# Side-chain swaps in a minibinder against a Prevotella Smr domain-containing protein

The target is an Smr domain-containing protein from Prevotella.

Target sequence: MKIGDKVRFISEKGGGVVVGFQNNNIAIVEDEDGFQVPTQVQDLVVVNDDKQAKMLSGATTPKIQEPDIPASHANAMANAPVAQNCNVPKALHVYERENSDQINLYLGFVPKDKQNISKTEFFMYLINDCNFFLSFTYSLQQGDDYKLLAHNVLEPNTKLLISKLTLDDVQDFQNGAIQINAYKTDKPFKLQPSLDVKLKVDPVKFYKLHTFRENDFFDEDALVMSVVENGVPMKTLTIEADDLKEKIIEKQRIEITAPARTAHKRNDNEPLVVDLHIDELLDTTAGMSHTDMLNFQLDKFRETLESFKQKKGFKIIFIHGKGEGVLRNAIIRELRYKYKKYTYQDASFQEYGYGATQVTIH

Starting binder: GLEELLEELIDEFFLIVHNGGRYSRPRIVLRIARRVNREFLEEGDVENALRIRELARMEKRGKIDLLEMIDEIIDVLEEVIRRRQ

Modelled complex:
């Protein structure tokens, strides 16, 4: 048994590749999911044949299939107010990814059923993987002219389903263009050039199963095409992206944030009690995922804290439920990492009937 | 180090929560989890390395969702880092 051998675990389903040894009796196996497992060599069987490797893959399938489009995005569009001041957005805080202030835009195609590629629908996404809002048009070429497919704003660090296709429909997407303007709503930003990107989608690729691969964007295998990478349209980088994968990279890190002070508020010494149970915040949760509900609860939490940020010493009690839930952990983490100046403590289950956290504003 | 990986996971946790199912790149957390597993092995902490792998396998099988997996991994990291103080 040596590094590079394909192996199967005796005591559990699955296998992997030997990537090292701790000693003569313990191999480090990188499993099918990319995790390393120290395993006694006697608990491994070397697989010398690709036919046997295929047999090891089948017992457990990931629970993935439907595109993960939250109903909240569709509802936001249906409920959007009529613009009064040329659609000037509210200056709300946007959750930013560190070092992501360059435009990164991708086009994604997810087969609904990869096992039936000839008959499946494909879900087509635009993926905004940067901290800017991207106002865009996507148009498909028809002869010398273009026909508008989609016009919208991609929120920072989100993806948007823009079409559903069959194989026959892919021909219509062969040549297109995306035009983009970038901005932020909650802070000044460095002006980005408007981008005009011509796109080619090769229909032949959709007939090949290996086109659709594991990726960071979807639970499902997908085709993900770069449209803009680090502010550079892919058409400008036509040639050697594949040849220069592992290239010299200068890295910049992090800057330190600078705080700012804002206007005054009245001081109020009475503790405020805010119940964050989802049934106290909403009359219905129909169509909401676990993540949608959590985001709504945390938005209420943040909104409450921001409302009182000028009231030194003010105490707010947030009722979130018993201490093993993701909501409690998310609140504590936000206080610990995003509101570092604020202090907090557990409030007793006995007093509030549920788990609660008291926050003191500083 | 483990502190850097913890910060990365916390940032991704908030991005996933804030953006919900619309988050652009939710599966990047699996790459971070693999790095946590390797870091624990390099430090000789086999128990926690195997714990991270088991959490990822539970998420793949649908026994926990992605947020629950991340939450548990963060708990493991916070506990290990706390003990070093």
């Amino acid at each position: 048994m040596k590094i590079g051998d394909k192996v199967r675990f005796i005591s559990e389903k699955g296998g992997g590749v030997v990537v090292g040894f701790q000693n003569n009796n313990i191999a480090i196996v990188e499993d099918e999911d990319g995790f390393q497992v120290p395993t006694q060599v006697q608990d491994l069987v070397v697989v010398n044949d690709d036919k046997q490797a295929k047999m090891l893959s089948g017992a457990t399938t990931p629970k993935i299939q439907e595109p993960d489009i939250p109903a909240s995005h569709a509802n936001a569009m249906a409920n959007a107010p009529v613009a009064q001041n040329c659609n000037v957005p509210k200056a709300l805080h946007v959750y930013e990814r560190e070092n992501s202030d360059q435009i990164n835009l991708y086009l994604g195609f997810v087969p609904k059923d990869k096992q039936n590629i000839s008959k499946t629908e494909f879900f087509m996404y635009l993926i905004n993987d940067c901290n800017f809002f991207l106002s865009f048009t996507y148009s498909l070429q028809q002869g010398d002219d273009y026909k508008l497919l989609a016009h919208n704003v991609l929120e920072p660090n989100t993806k948007l389903l823009i079409s559903k296709l069959t194989l026959d429909d892919v021909q219509d997407f062969q040549n297109g263009a995306i035009q983009i303007n970038a901005y932020k709503t909650d802070k000044p930003f460095k002006l980005q050039p408007s981008l005009d990107v011509k796109l080619k989608v090769d229909p032949v690729k959709f007939y090949k199963l290996h086109t659709f691969r594991e990726n960071d964007f979807f639970d499902e295998d997908a085709l993900v095409m770069s449209v803009v990478e680090n502010g550079v349209p892919m058409k400008t980088l036509t040639i050697e992206a594949d040849d220069l994968k592992e290239k010299i990279i200068e890295k910049q890190r992090i800057e330190i944030t600078a705080p700012a002070r804002t206007a005054h508020k009245r001081n109020d010494n009475e503790p405020l009690v805010v119940d964050l149970h989802i049934d106290e915040l909403l009359d219905t949760t129909a169509g909401m995922s676990h993540t949608d509900m959590l985001n709504f609860q945390l938005d209420k939490f943040r909104e409450t804290l921001e409302s009182f940020k000028q009231k030194k010493g003010f105490k707010i009690i947030f009722i979130h439920g018993k201490g093993e839930g993701v909501l409690r952990n998310a609140i504590i983490r936000e206080l610990r990492y995003k509101y570092k100046k604020y202090t907090y403590q557990d409030a007793s289950f006995q007093e509030y009937g549920y788990g609660a956290t008291q926050v003191t504003i500083h | 180090g483990l502190e850097e990986l913890l910060e990365e996971l916390i940032d991704e946790f908030f991005l996933i929560v804030h953006n919900g199912g619309r988050y652009s790149r939710p599966r990047i957390v699996l790459r971070i989890a693999r790095r946590v597993n390797r870091e624990f092995l390099e430090e000789g902490d086999v128990e926690n390395a195997l714990r991270i792998r088991e959490l990822a396998r539970m998420e793949k099988r649908g026994k926990i969702d992605l947020l629950e997996m991340i939450d548990e991994i963060i708990d493991v990291l916070e506990e290990v880092i706390r003990r070093r103080q």

All structures and binding outcomes here come from prediction, and none has been measured.

(1) If S24V and E68A are applied to the starting binder, predicted binding drops sharply. Binder S24, in a loop, hydrogen-bonds to target D129 and pairs backbones with target N157, while binder E68 only grazes target V326. The mutant cannot be placed reliably on the target. Valine's lack of a hydroxyl is a plausible cause, though neither swap is isolated. The starting design remains the incumbent, the best so far.

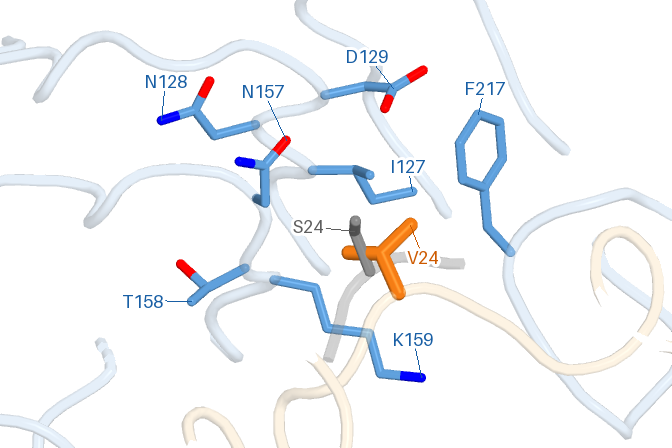
S24V among target I127, N128, D129, N157, T158, K159 and F217, with the old side chain gray, the new one orange and target residues blue. Dashes in these pictures mark polar contacts in a single prediction; the discussion ignores those that don't recur across predictions.

(2) With E68Q and I74L applied, both in helix 4, predicted binding is reduced. Binder I74 rests against target R333, and leucine's different branching may suit that spot less well. The mutant has no dependable pose in which to check this, and it is dropped.

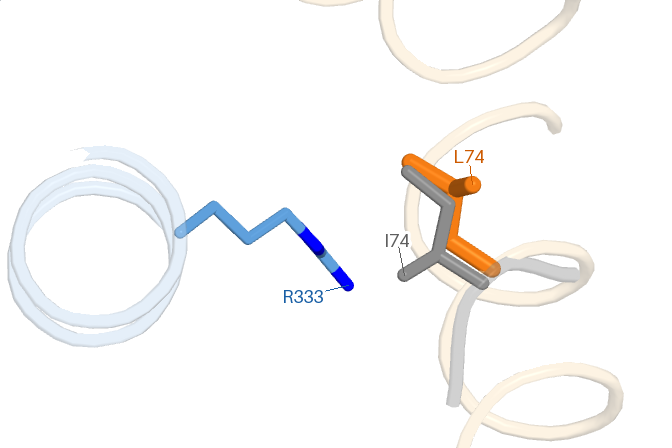
I74L beside target R333.

(3) L6Y and I28A make the binder a better predicted partner for the target. In helix 2, I28 only brushes target R97 and D216, whereas A28 settles against D216, suggesting that a small side chain allows a closer approach. In helix 1, L6 grazes target Y337, and Y6 finds no stable contact. Although binder E12 and Y23 lose their polar bonds to target R97, this mutant becomes the incumbent.

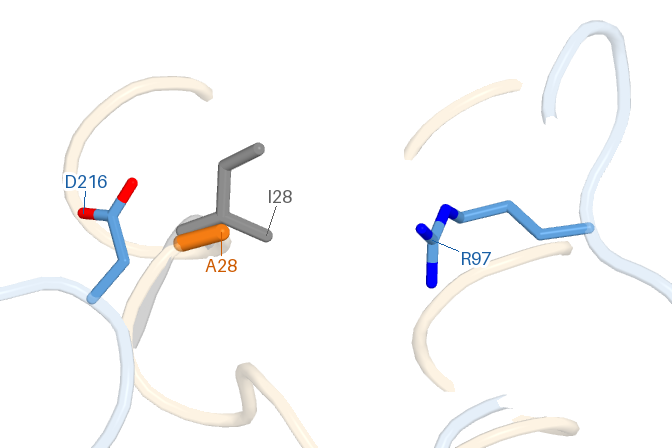
I28A with target R97 and D216.

(4) If P26I and R27L are applied, predicted binding falls steeply. At the start of helix 2, binder P26 lies against target F217, and binder R27 forms a backbone hydrogen bond with target D216 and a salt bridge with D219. Neither replacement holds a contact, and the binder shifts position. Removing a positive charge from this acidic patch may be responsible, as may losing proline's rigidity. The incumbent stands.

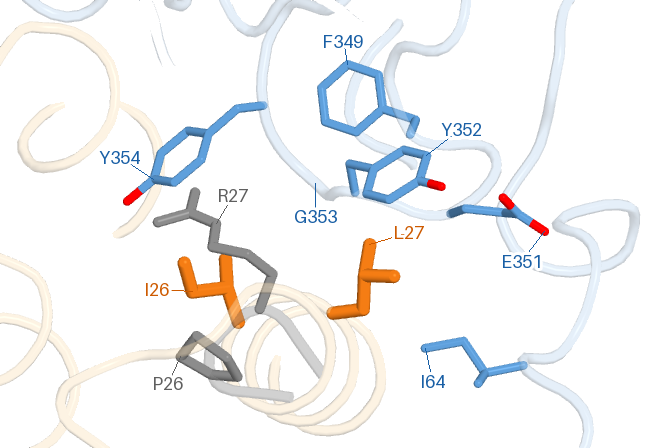
R27L and P26I, with the old binder laid onto the new pose, near target I64, F349, E351, Y352, G353 and Y354.

(5) With D11E and D71E applied, modelled binding is enhanced. Binder E11, in helix 1, stays near the like charge of target E98, but now hydrogen-bonds to that residue's backbone and lies against target R97, presumably through its longer reach. Binder E12 and Y23 recover their bonds to target R97. Position 71 has no lasting contact before or after, which points tentatively to D11E. Both swaps are carried forward.

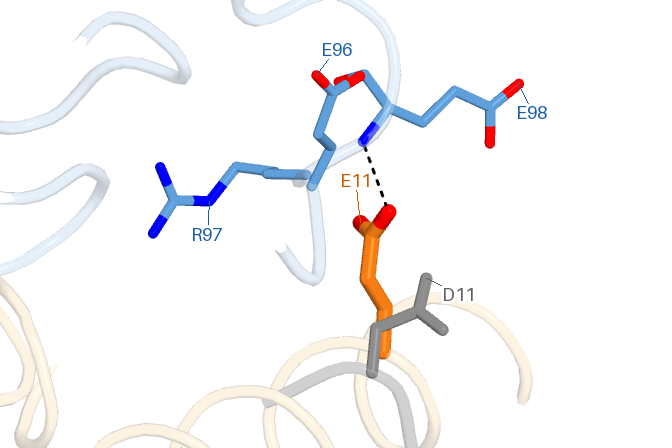
D11E beside target E96, R97 and E98.

(6) R22Y and A28H make the design bind far worse in the prediction. Binder R22, in the loop, forms a salt bridge with target E155 and pairs backbones with K159. Y22 keeps neither, H28 barely reaches target D216, and the pose changes. Both the lost charge and the added bulk at 28 could contribute, and neither swap is kept.

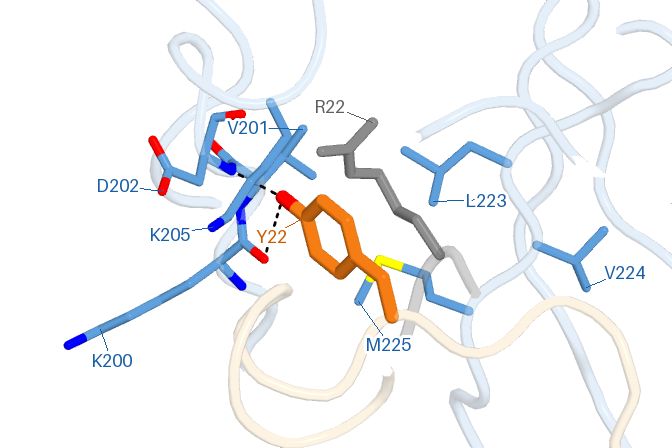
R22Y, with the old binder laid onto the new pose, near target K200, V201, D202, K205 and L223 to M225.

(7) If L41Y and A56Y are applied, predicted binding stays about flat. Binder L41, in helix 2, touches target Q36 and P38, and binder A56, in helix 3, touches target F35. Neither tyrosine engages the target consistently, and the contacts do not explain why this costs so little. The incumbent is retained.

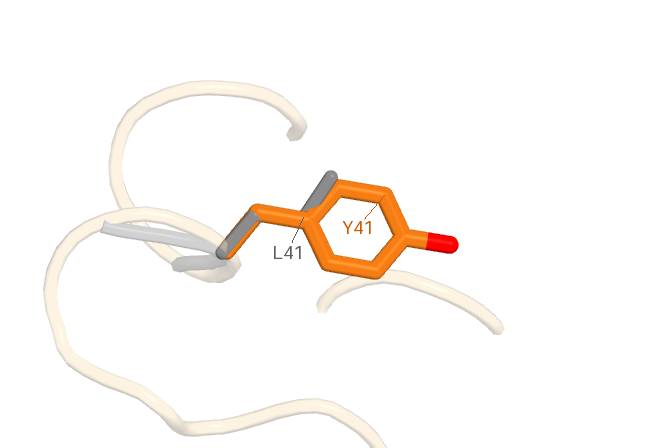
L41Y, with the old binder laid onto the new pose and no target residue close enough to draw.

(8) With F14M and H18I applied, both in helix 1, binding is predicted to improve. Both old residues lean on target Y95, and both new ones keep that contact. M14 also reaches target A330, while I18 fits against target T291, L294, N295 and L298 and makes a backbone hydrogen bond to T291. Aliphatic side chains appear to suit this partly hydrophobic helical surface, though the credit cannot be divided. The mutant becomes the incumbent.

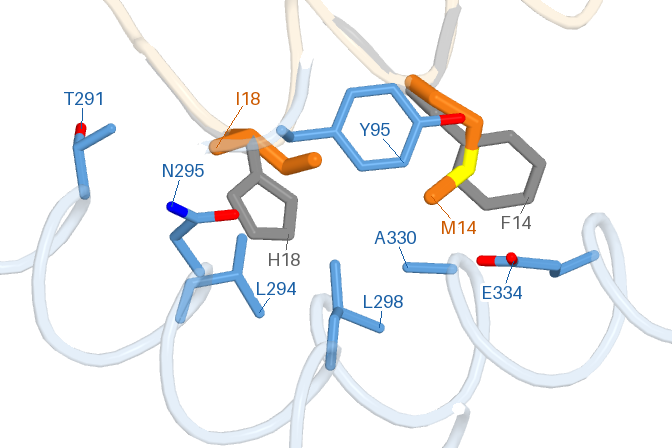
H18I and F14M, with the old binder laid onto the new pose, among target Y95, T291, L294, N295, L298, A330 and E334.

(9) S24K and R25T make predicted binding far worse. K24 loses serine's contacts with target D129, N157 and T158. T25 gives up arginine's salt bridge to target D129 and only skims D216, and the binder moves. The loop's hold on D129 therefore seems important, and the mutant is discarded.

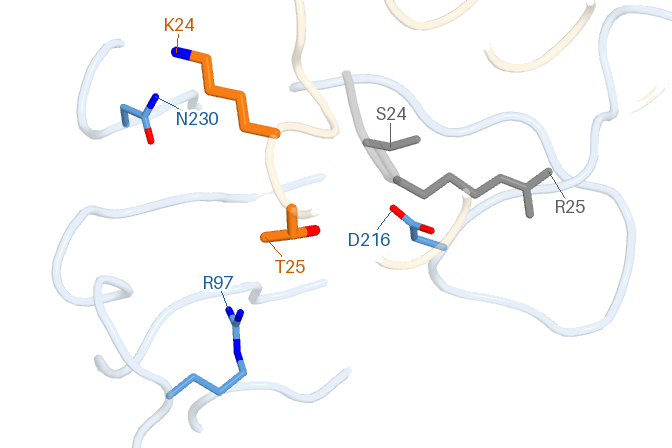
S24K and R25T, with the old binder laid onto the new pose, near target R97, D216 and N230.

(10) If Y23D and E71D are applied, computed binding goes far down. Binder Y23 hydrogen-bonds to target R97 and rests on N157, whereas binder E71, in helix 4, only grazes target N329 and R333. No reliable pose emerges for the mutant. Aspartate probably cannot replace the reach and surface of the tyrosine ring, but E71D may also contribute. The incumbent is unchanged.

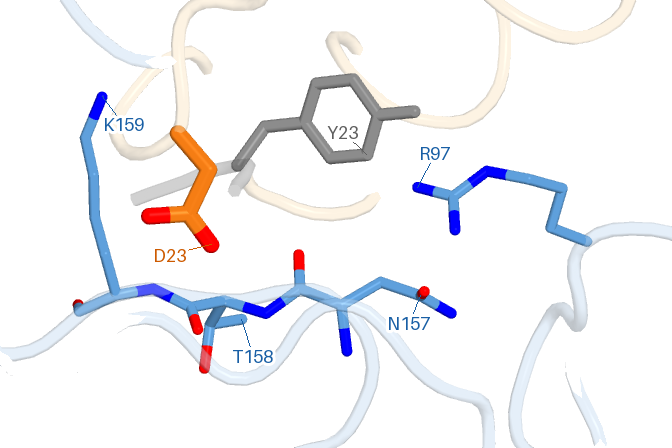
Y23D, with the mutant laid onto the earlier design's pose, beside target R97, N157, T158 and K159.

(11) With A28R and E71D applied, predicted binding is greatly reduced. Binder D71 gains a salt bridge to target R333, but R28 hardly touches target D216, where alanine sits snugly, and binder Y23 loses its hydrogen bond to target R97. Isoleucine, histidine and arginine all meet D216 only marginally, suggesting that position 28 favors a small residue. Neither swap is adopted.

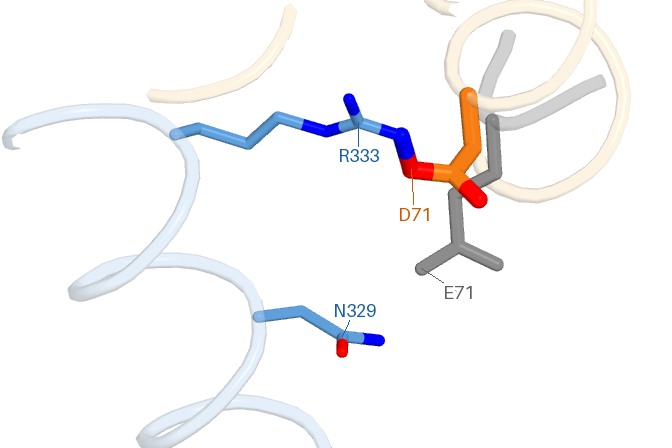
E71D beside target N329 and R333.

(12) S24Q and I52V make the binder a far weaker partner in the model. Position 52, in helix 3, just brushes target F35 either way. Binder Q24 still hydrogen-bonds to target D129, but the backbone pairing with target N157 disappears, and binder E11 parts from target R97 and E98. A bond to D129 seems insufficient when it comes from a longer side chain. The incumbent stays.

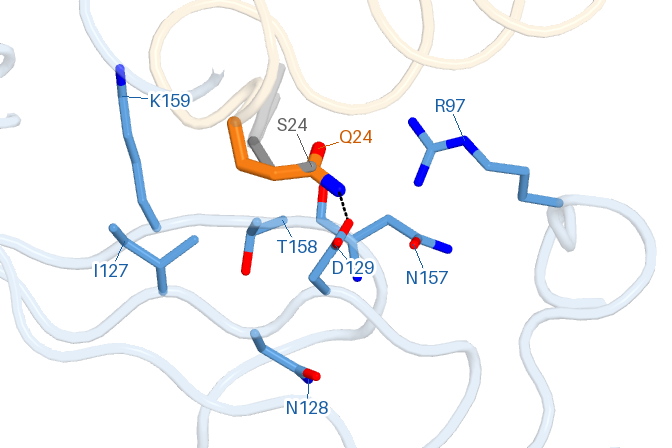
S24Q among target R97, I127, N128, D129, N157, T158 and K159.

(13) If N37G and D75E are applied, binding is expected to fall sharply. Binder N37, in helix 2, lies on target F35 and Q36 and hydrogen-bonds to the Q36 backbone, while binder D75, in helix 4, forms a salt bridge with target R333. These contacts vanish and the binder repositions. Glycine may also loosen its helix, but either swap could be at fault, and both are dropped.

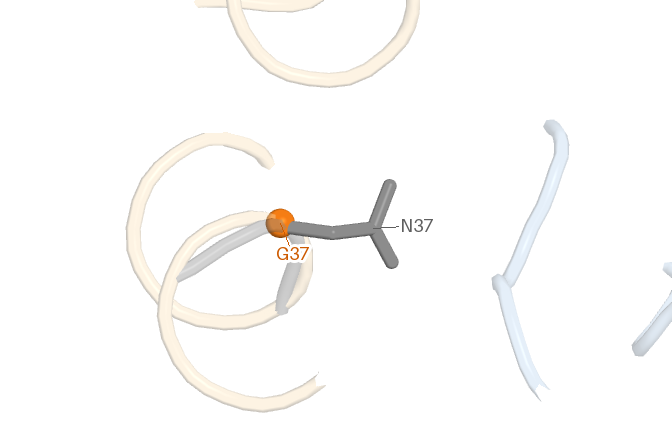
N37G, with the old binder laid onto the new pose and no target residue near enough to show.

(14) With L15F and S24N applied, predicted binding is much reduced. Binder F15, in helix 1, keeps leucine's contacts with target Y95 and R97 and adds E96 and N157. Binder N24 bonds to the backbone of target N128 but loses serine's hydrogen bonds to D129 and N157, and binder E11 again leaves target R97. The added contacts apparently do not offset these losses, and the incumbent holds.

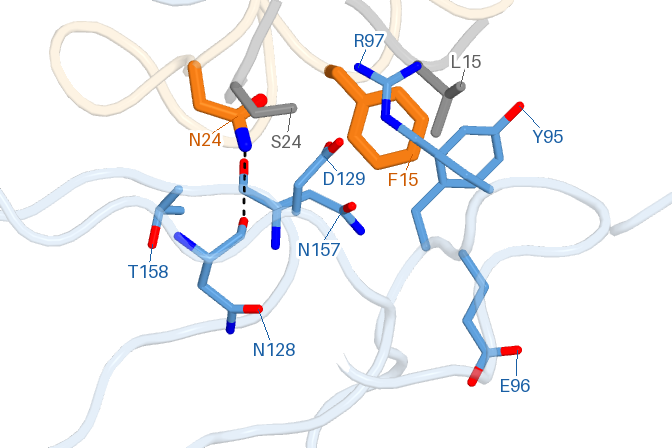
S24N and L15F among target Y95, E96, R97, N128, D129, N157 and T158.

The best design overall is mutant 8, which carries L6Y, D11E, F14M, H18I, I28A and D71E. Its interface is confidently modelled, and it is predicted to bind far better than the starting design.

Final binder: GLEELYEELIEEFMLIVINGGRYSRPRAVLRIARRVNREFLEEGDVENALRIRELARMEKRGKIDLLEMIEEIIDVLEEVIRRRQ

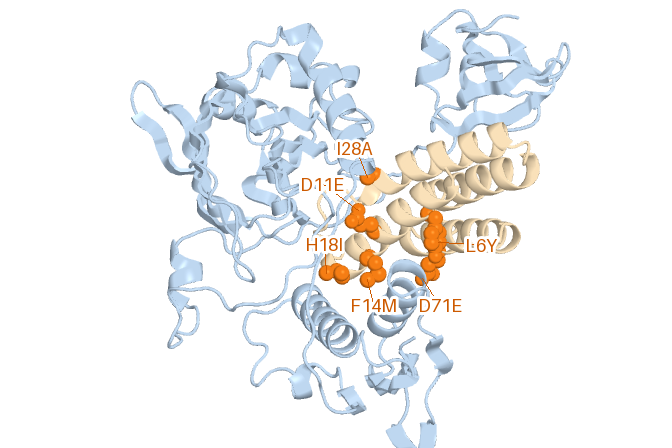
The final complex, with the target pale blue, the binder pale orange and side chains that differ from the start as orange spheres.

The predictions favor keeping binder residues 22 to 27 intact, although every mutant pairs its swaps, so preferences at single positions are inferred. Arginines at 22, 25 and 27 meet target E155, D129 and D219 respectively, tyrosine at 23 bonds to target R97, and proline at 26 rests on target F217. Serine at 24 combines small size with hydrogen bonds to target D129 and N157, and every mutant with a larger residue there fares far worse.

Elsewhere on the binder, the predictions favor alanine at 28 against target D216, glutamate at 11 to reach target R97 and E98, and methionine at 14 with isoleucine at 18 against target Y95 and the nearby helices. They also support retaining asparagine at 37 for the target's Q36 strand and aspartate at 75 for its R333. They disfavor bulk at 24 or 28 and removal of the arginines in and beside the loop, and they give no assurance that an extra contact or salt bridge will improve a design.